# Nanobody variants against UPF0102 protein HNQ80_003915

Target, UPF0102 protein HNQ80_003915 from Anaerosolibacter (possibly one domain): MKGYNREIGIQGENAAIRYLVNQGYVVIERNYRSRYGEIDIIAKDNNMIVFVEVKTRSNLAYGRPAEAIDYRKTRHLRYTAQQYIQWKGLYDCGCRFDAIEVVIGSLNTRSKINHIRNIIE

Starting nanobody (both chains numbered sequentially): QVQLVESGGGLVQAGGSLRLSCAASGFSFSDEYIAWYRQAPGKEREWVAAISDDGSDKKYADSVKGRFTISRDNAKNTVYLQMNSLKPEDTAVYYCYVYDNKQYWGQGTQVTVSA

Predicted starting complex, target first:
Amino acid sequence: MKGYNREIGIQGENAAIRYLVNQGYVVIERNYRSRYGEIDIIAKDNNMIVFVEVKTRSNLAYGRPAEAIDYRKTRHLRYTAQQYIQWKGLYDCGCRFDAIEVVIGSLNTRSKINHIRNIIE
Amino acid sequence: QVQLVESGGGLVQAGGSLRLSCAASGFSFSDEYIAWYRQAPGKEREWVAAISDDGSDKKYADSVKGRFTISRDNAKNTVYLQMNSLKPEDTAVYYCYVYDNKQYWGQGTQVTVSA
């Protein structure tokens, strides 16, 4: 179970990175960790720093249920992003939080991407 | 070690053409998406085009659509940018870019388009 979920998550994250590159983002790093939490992808959209969370499902009929927005999780994302900004000295850059939902295709089908901008105020 | 080396830039008159090349090494080139960016003096680096790992999905910035064509030759580990109908506003340093565990950029090649 854990190995399968990790493998699917890696596939989803890779698909999200390729999508972002193909949309003109500069992907800067992945799997940024702090004591407050983790951010899956950090990218740049022109002068905007974009913190990206990736949600992955393995097929159309099965996968983890869509989580309701967890306000505690949102606060930890903000703290982690703030720490990144402070660590990198990015005080003059705008930032935003996005989500990318990935449905991994089976066999030879392509992954489906849903990019949701500005998920946190 | 990942390396990206751009070539093919130069001086050309408006309406002319240039073909840029990006030679890649040190990573699994055929597995990765590659993009071209450009930076004019005093401006931010801007995206120009991107190409998928097998070349089947190509994307362009609106400012170059219909004039520029991205392509790749995975046997030669090379990405190309064919630039037609060049305009003075295309003057910039052109960079290729890949993300492979971290971001990598080439040294850039200068394109100058005279009126």

All structures and outcomes below are computed predictions, and none is verified by measurement.

## 1. D31P+D57I+Q103P

With D31P+D57I+Q103P in place, the target is predicted to be engaged worse than by the running best, the starting design. In CDR1, P31 keeps the backbone hydrogen bond to target R18. In CDR2, I57 trades a hydrogen bond with target N22 for packing against target R110, while P103 in CDR3 remains at the margin of the interface. No single mutation can be blamed.

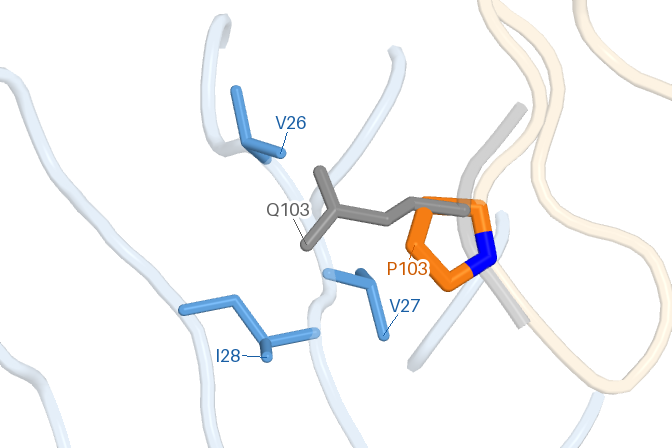
Q103P near target V26, V27 and I28, with the old side chain gray, the new one orange and target residues blue. Here and below, any dashes link polar atoms that lie close in one sampled model; the text follows the consensus of the predictions, so the two can differ.

## 2. D31P

The computed verdict on D31P alone is reduced binding. The backbone hydrogen bond to target R18 gives way to a glancing contact. Proline restricts the backbone and removes a negative charge near the arginine, either of which may matter in this background.

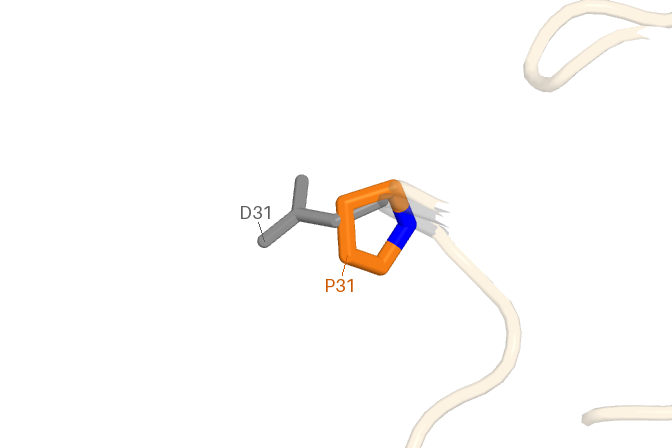
D31P, with no target residue close enough to draw.

## 3. I34M+D57I+Q103P

With I34M+D57I+Q103P applied, predicted binding is reduced. CDR1 position 34 has no steady target contact with either side chain. I57 again exchanges target N22 for R110, and P103 now rests against target I28. The added nonpolar contacts apparently do not offset the cost of the combination.

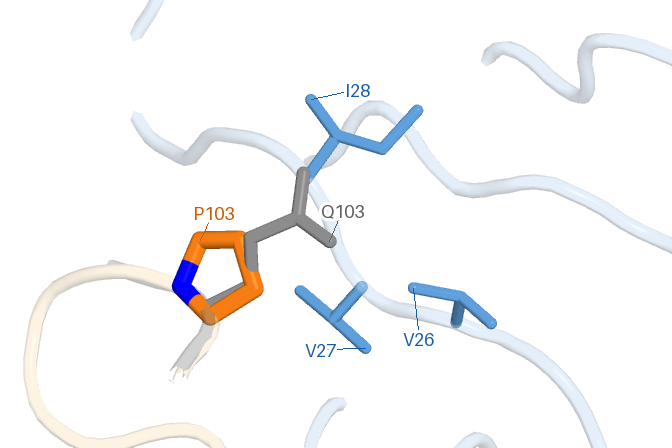
Q103P beside target V26, V27 and I28.

## 4. Y33D

Y33D lowers modelled affinity far below that of the running best. The CDR1 tyrosine lies against R18 and N22 on a target helix, and the variant has no reliable bound position. Aspartate could in principle pair with arginine, but it probably cannot replace the broad surface of the ring.

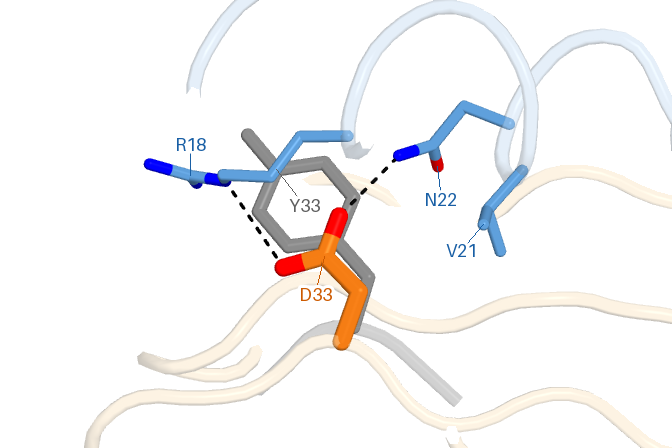
Y33D with target R18, V21 and N22.

## 5. D31V+I51L+Q103H

With D31V+I51L+Q103H in place, the target is predicted to be engaged far worse than by the running best. Before mutation, D31 bonds through the backbone to target R18, I51 in CDR2 grazes target N22, and Q103 skims the target strand. The variant cannot be placed with confidence, and the cause is unresolved.

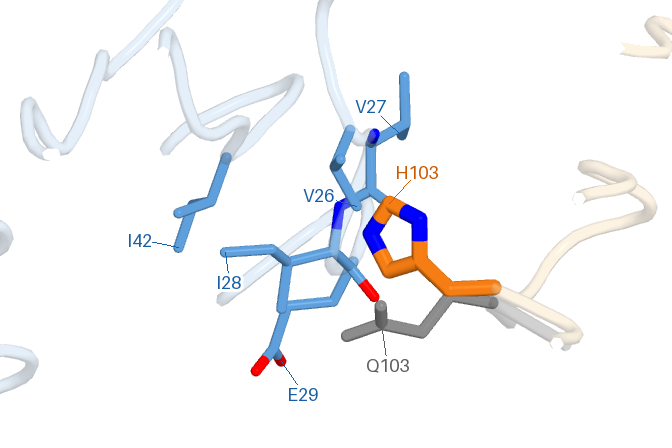
Q103H, overlaid on the earlier design's pose, with target V26, V27, I28, E29 and I42.

## 6. Y97T

The computed verdict on Y97T is sharply reduced binding. Y97 in CDR3 covers target V21 and V26 and hydrogen-bonds to the backbone of target V27. Threonine retains a hydroxyl but is probably too short for either role, and no dependable binding mode emerges.

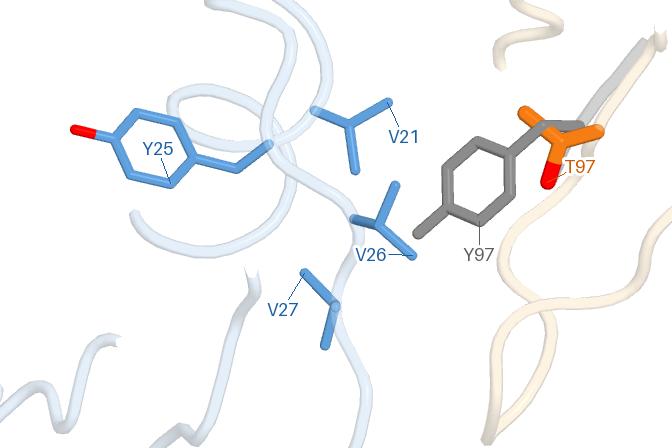
Y97T with target V21, Y25, V26 and V27.

## 7. K102G

With K102G applied, predicted binding is enhanced, and this variant becomes the running best. Neither residue touches the target consistently, so contacts do not explain the gain. Glycine tolerates backbone angles unfavorable to lysine and may ease the CDR3 turn.

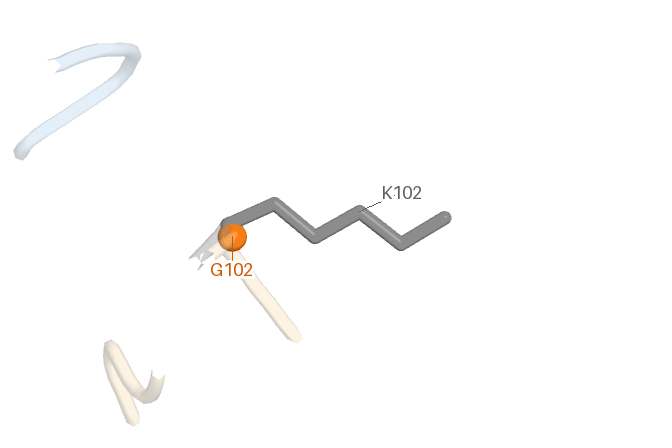
K102G, with no target residue within drawing range.

## 8. D57I+D100Y+Q103P

D57I+D100Y+Q103P decreases modelled affinity relative to the running best. I57 leans on target R110 instead of bonding to N22, and P103 only brushes target V27 and I28. The new CDR3 tyrosine, like the aspartate it replaces, finds no steady partner, so it adds bulk without evident return.

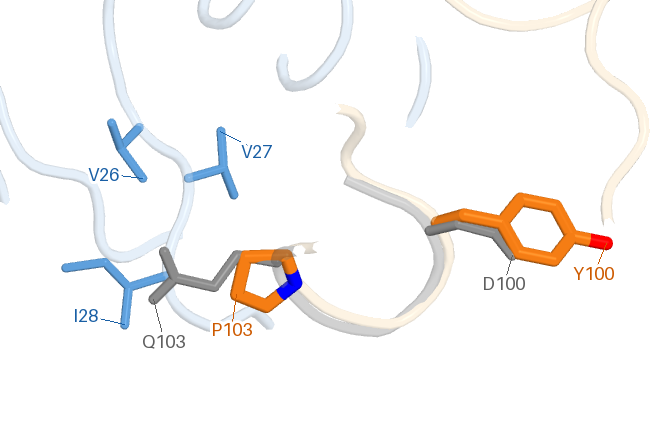
Q103P and D100Y with target V26, V27 and I28.

## 9. D57I

With D57I alone in place, the target is predicted to be engaged about as well as by the running best. Packing against target R110, whose side chain has a nonpolar stem, plausibly compensates for the lost hydrogen bond to target N22. The mutation is not retained.

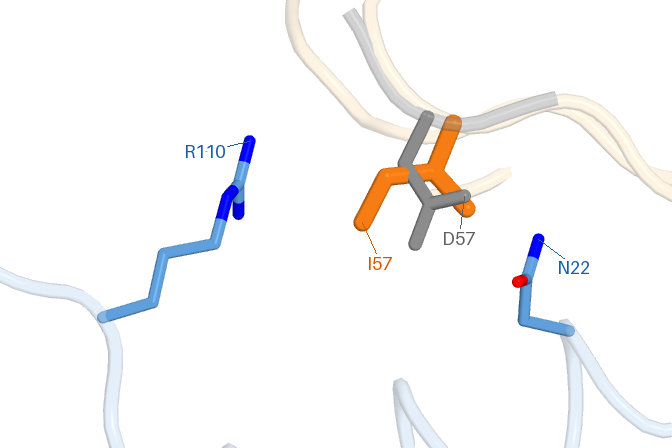
D57I with target N22 and R110.

## 10. D31E+D54Y+D57T

The computed verdict on D31E+D54Y+D57T is greatly reduced binding. The three aspartates contact target R18, R110 and N22, respectively, and the variant's placement is uncertain. Tyrosine cannot reproduce the salt bridge from CDR2 residue D54 to target R110, a plausible but unisolated cause.

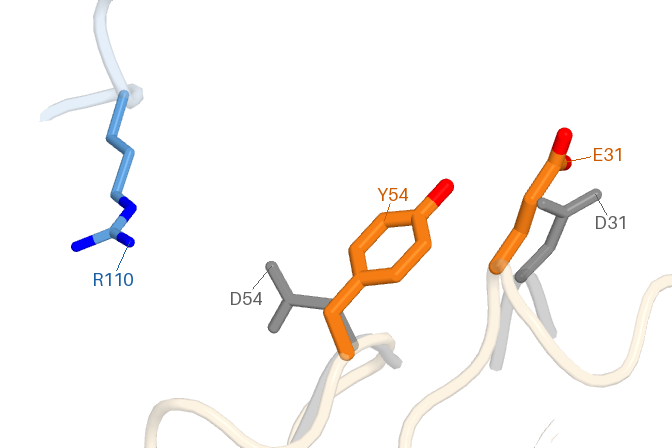
D31E and D54Y with target R110.

## 11. Q103P

With Q103P applied, predicted binding is roughly maintained. Glutamine skims target V26, V27 and I28, whereas the proline ring settles against I28. This nonpolar contact appears insufficient by itself, and the running best is unchanged.

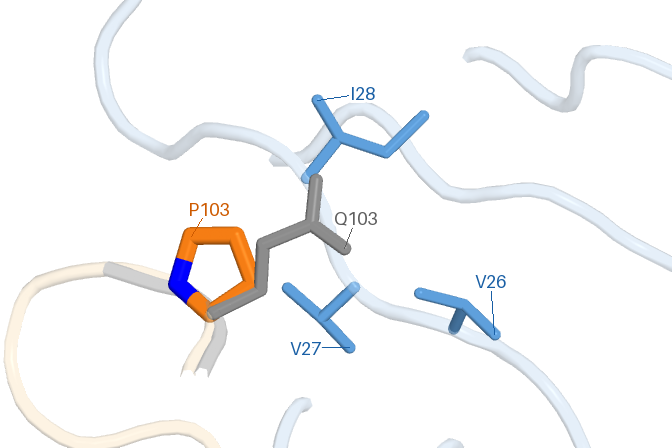
Q103P with target V26, V27 and I28.

## 12. D53Y+D57H+Q103Y

D53Y+D57H+Q103Y drops modelled affinity far below that of the running best, leaving no credible bound arrangement. Aromatic rings replace the D53 salt bridge to target R110, the D57 hydrogen bond to target N22 and the marginal Q103 contact. Lost negative charge in CDR2 and added bulk are both possible causes.

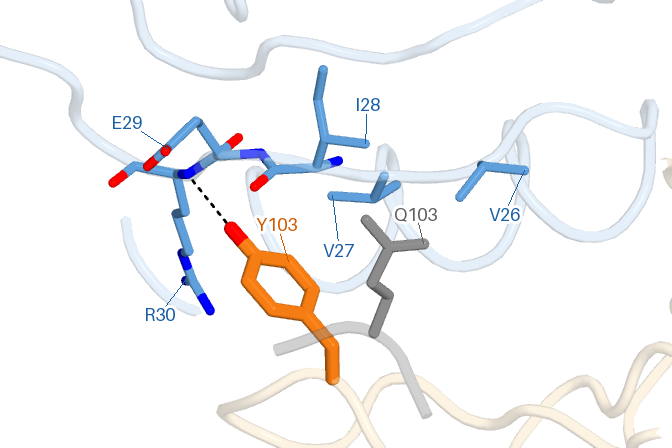
Q103Y with target V26 through R30.

## 13. S52R+K59R+Y99L

With S52R+K59R+Y99L in place, the target is predicted to be engaged far worse than by the running best. In CDR2, S52 grazes target N22 and R110, and K59 lies against N22; in CDR3, Y99 covers target I17, V27 and R30. The variant has no reliable placement. R52 may repel target R110, and leucine may cover too little surface.

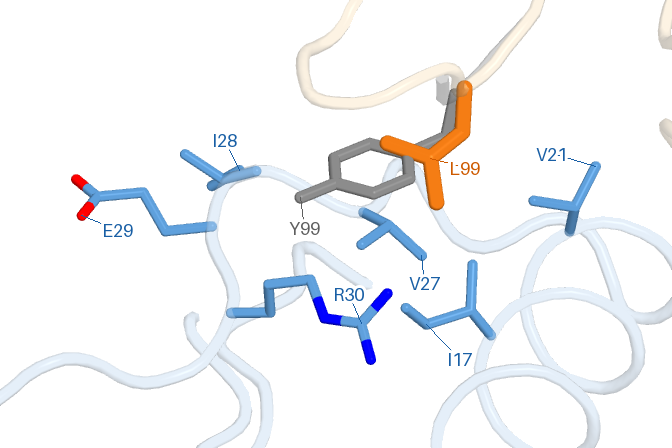
Y99L, overlaid on the earlier design's pose, with target I17, V21 and V27 through R30.

## 14. E32D+N101G+Q103E

The computed verdict on E32D+N101G+Q103E is reduced binding. The shorter CDR1 residue D32 loses the salt bridge that E32 makes with target R18, and position 101 stays out of steady contact. E103 gains packing on target V26, and binder Y99 on target I28. However, binder D31 loses its bond to R18, and binder Y33 and D54 lose their polar contacts with R110. Loosening around both target arginines probably outweighs the new packing.

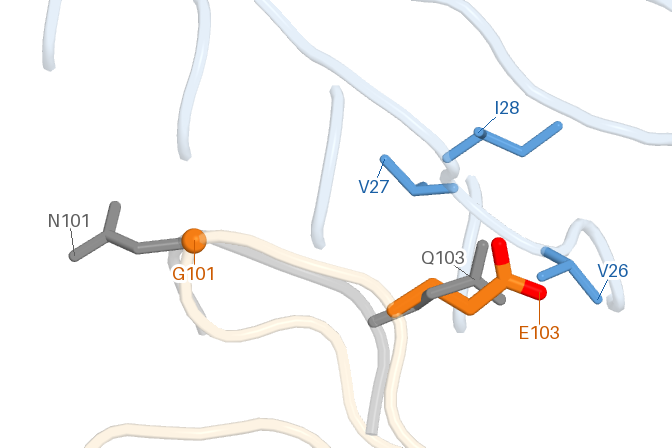
Q103E and N101G with target V26, V27 and I28.

## 15. D31P

With D31P applied to the K102G background, predicted binding is greatly reduced. D31 makes a backbone hydrogen bond to target R18, whereas the proline variant cannot be positioned reliably. Local contacts do not explain why the penalty is larger than in variant 2.

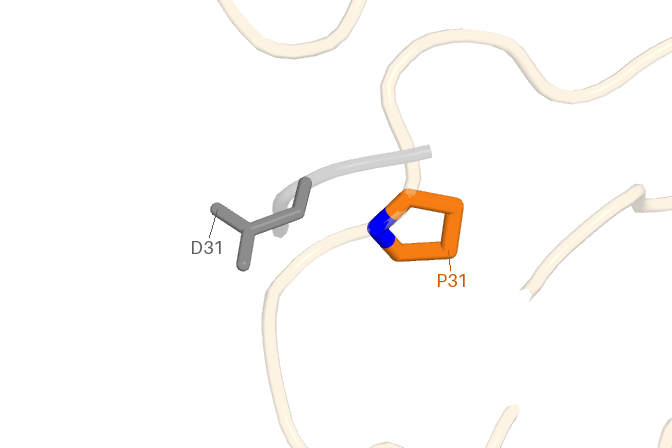
D31P, with no target residue near enough to show.

## 16. D31I+A50L+D53L

D31I+A50L+D53L decreases modelled affinity steeply relative to the running best, and no trustworthy complex emerges. Nonpolar side chains replace the aspartates contacting target R18 and R110. Leucine may also crowd target N22, against which the small CDR2 residue A50 fits. These effects cannot be separated.

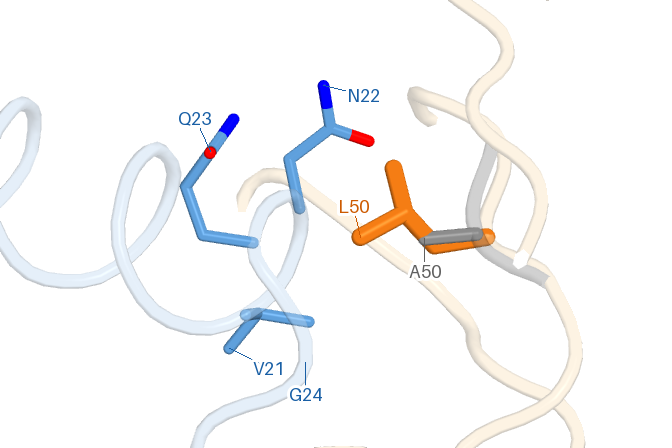
A50L, overlaid on the earlier design's pose, with target V21, N22, Q23 and G24.

## 17. I34M+K58P+Q103P

With I34M+K58P+Q103P in place, the target is predicted to be engaged better than by the running best, and all three mutations are carried forward. P103 rests on target I28, while positions 34 and 58 have no steady target contact before or after. Because Q103P alone is about neutral, the gain presumably involves at least one of the others, perhaps through internal packing or a stiffer CDR2.

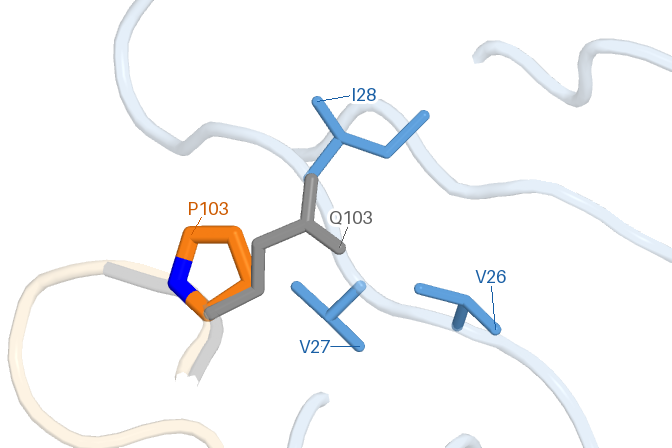
Q103P next to target V26, V27 and I28.

## 18. D31P

The computed verdict on D31P in this new background is essentially unchanged binding, and it is not retained. Here the backbone hydrogen bond to target R18 survives. That bond also survives in variant 1, so it does not guarantee the outcome; tolerance of proline seems to depend on the surrounding sequence.

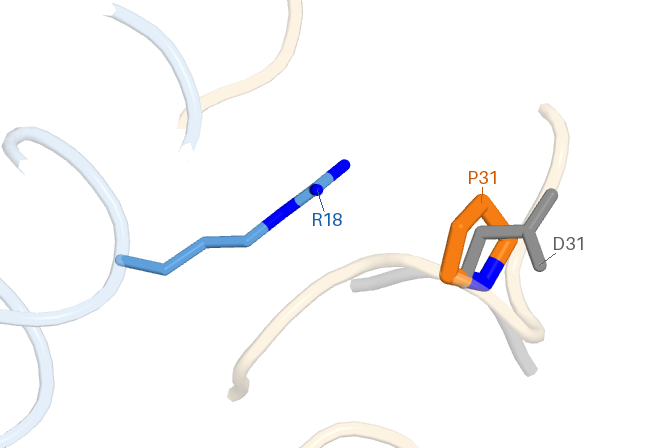
D31P with target R18.

## 19. A50P+D54S+Y99H

With A50P+D54S+Y99H applied, predicted binding is strongly reduced, and the bound position is uncertain. The mutations affect A50 against target N22, the D54 salt bridge to target R110, and Y99 on target I17 and V27. A distorted strand, a lost charge or a smaller, more polar ring could each contribute.

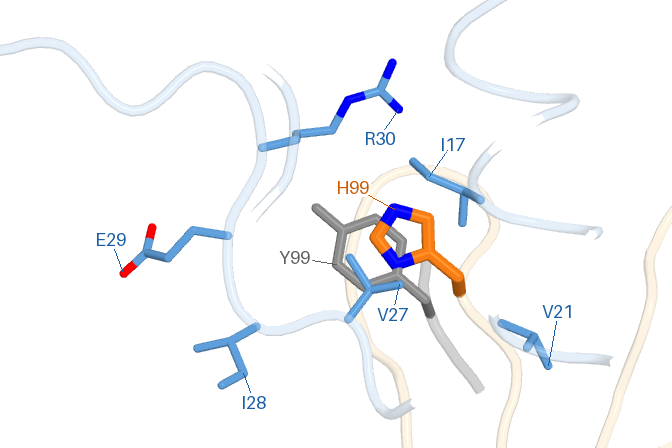
Y99H with target I17, V21 and V27 through R30.

## Final design and target preferences

The overall best is variant 17, which carries I34M+K58P+K102G+Q103P. It is predicted to bind far better than the starting design, with a moderately confident interface.

Final sequence: QVQLVESGGGLVQAGGSLRLSCAASGFSFSDEYMAWYRQAPGKEREWVAAISDDGSDPKYADSVKGRFTISRDNAKNTVYLQMNSLKPEDTAVYYCYVYDNGPYWGQGTQVTVSA

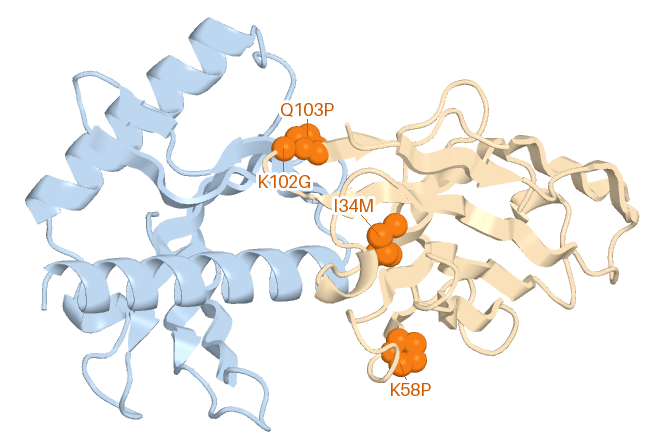
The final complex, with the target pale blue, the binder pale orange and side chains differing from the start as orange spheres.

The predictions favor aromatic coverage of the target's helix and adjacent strand. Binder Y33 lies on target R18, V21 and N22 and hydrogen-bonds to R110, while binder Y97 covers target V21 and V26 and bonds to the V27 backbone. Shrinking either tyrosine alone is heavily penalized. Binder Y99 covers target I17 and V27, though it is only mutated in combination. The framework contributes through residues that are never varied: Y37 bonds to the target G24 and Y25 backbone, W47 rests on G24, and Y37 and W105 contact V26.

Near target R18 and R110, the predictions favor keeping binder D31, E32, D53 and D54, although the evidence for the last three comes only from combined mutations. Target N22 is met by the small binder A50, by K59 and by D57, where isoleucine alone is tolerated.

Combinations that put bulky or positive side chains in place of the CDR2 residues facing target R110 are best avoided, and proline at binder position 31 offers no gain. The predicted improvements instead come from glycine at 102 and from M34, P58 and P103 together, changes outside or at the edge of the interface that leave its aromatic and acidic residues in place.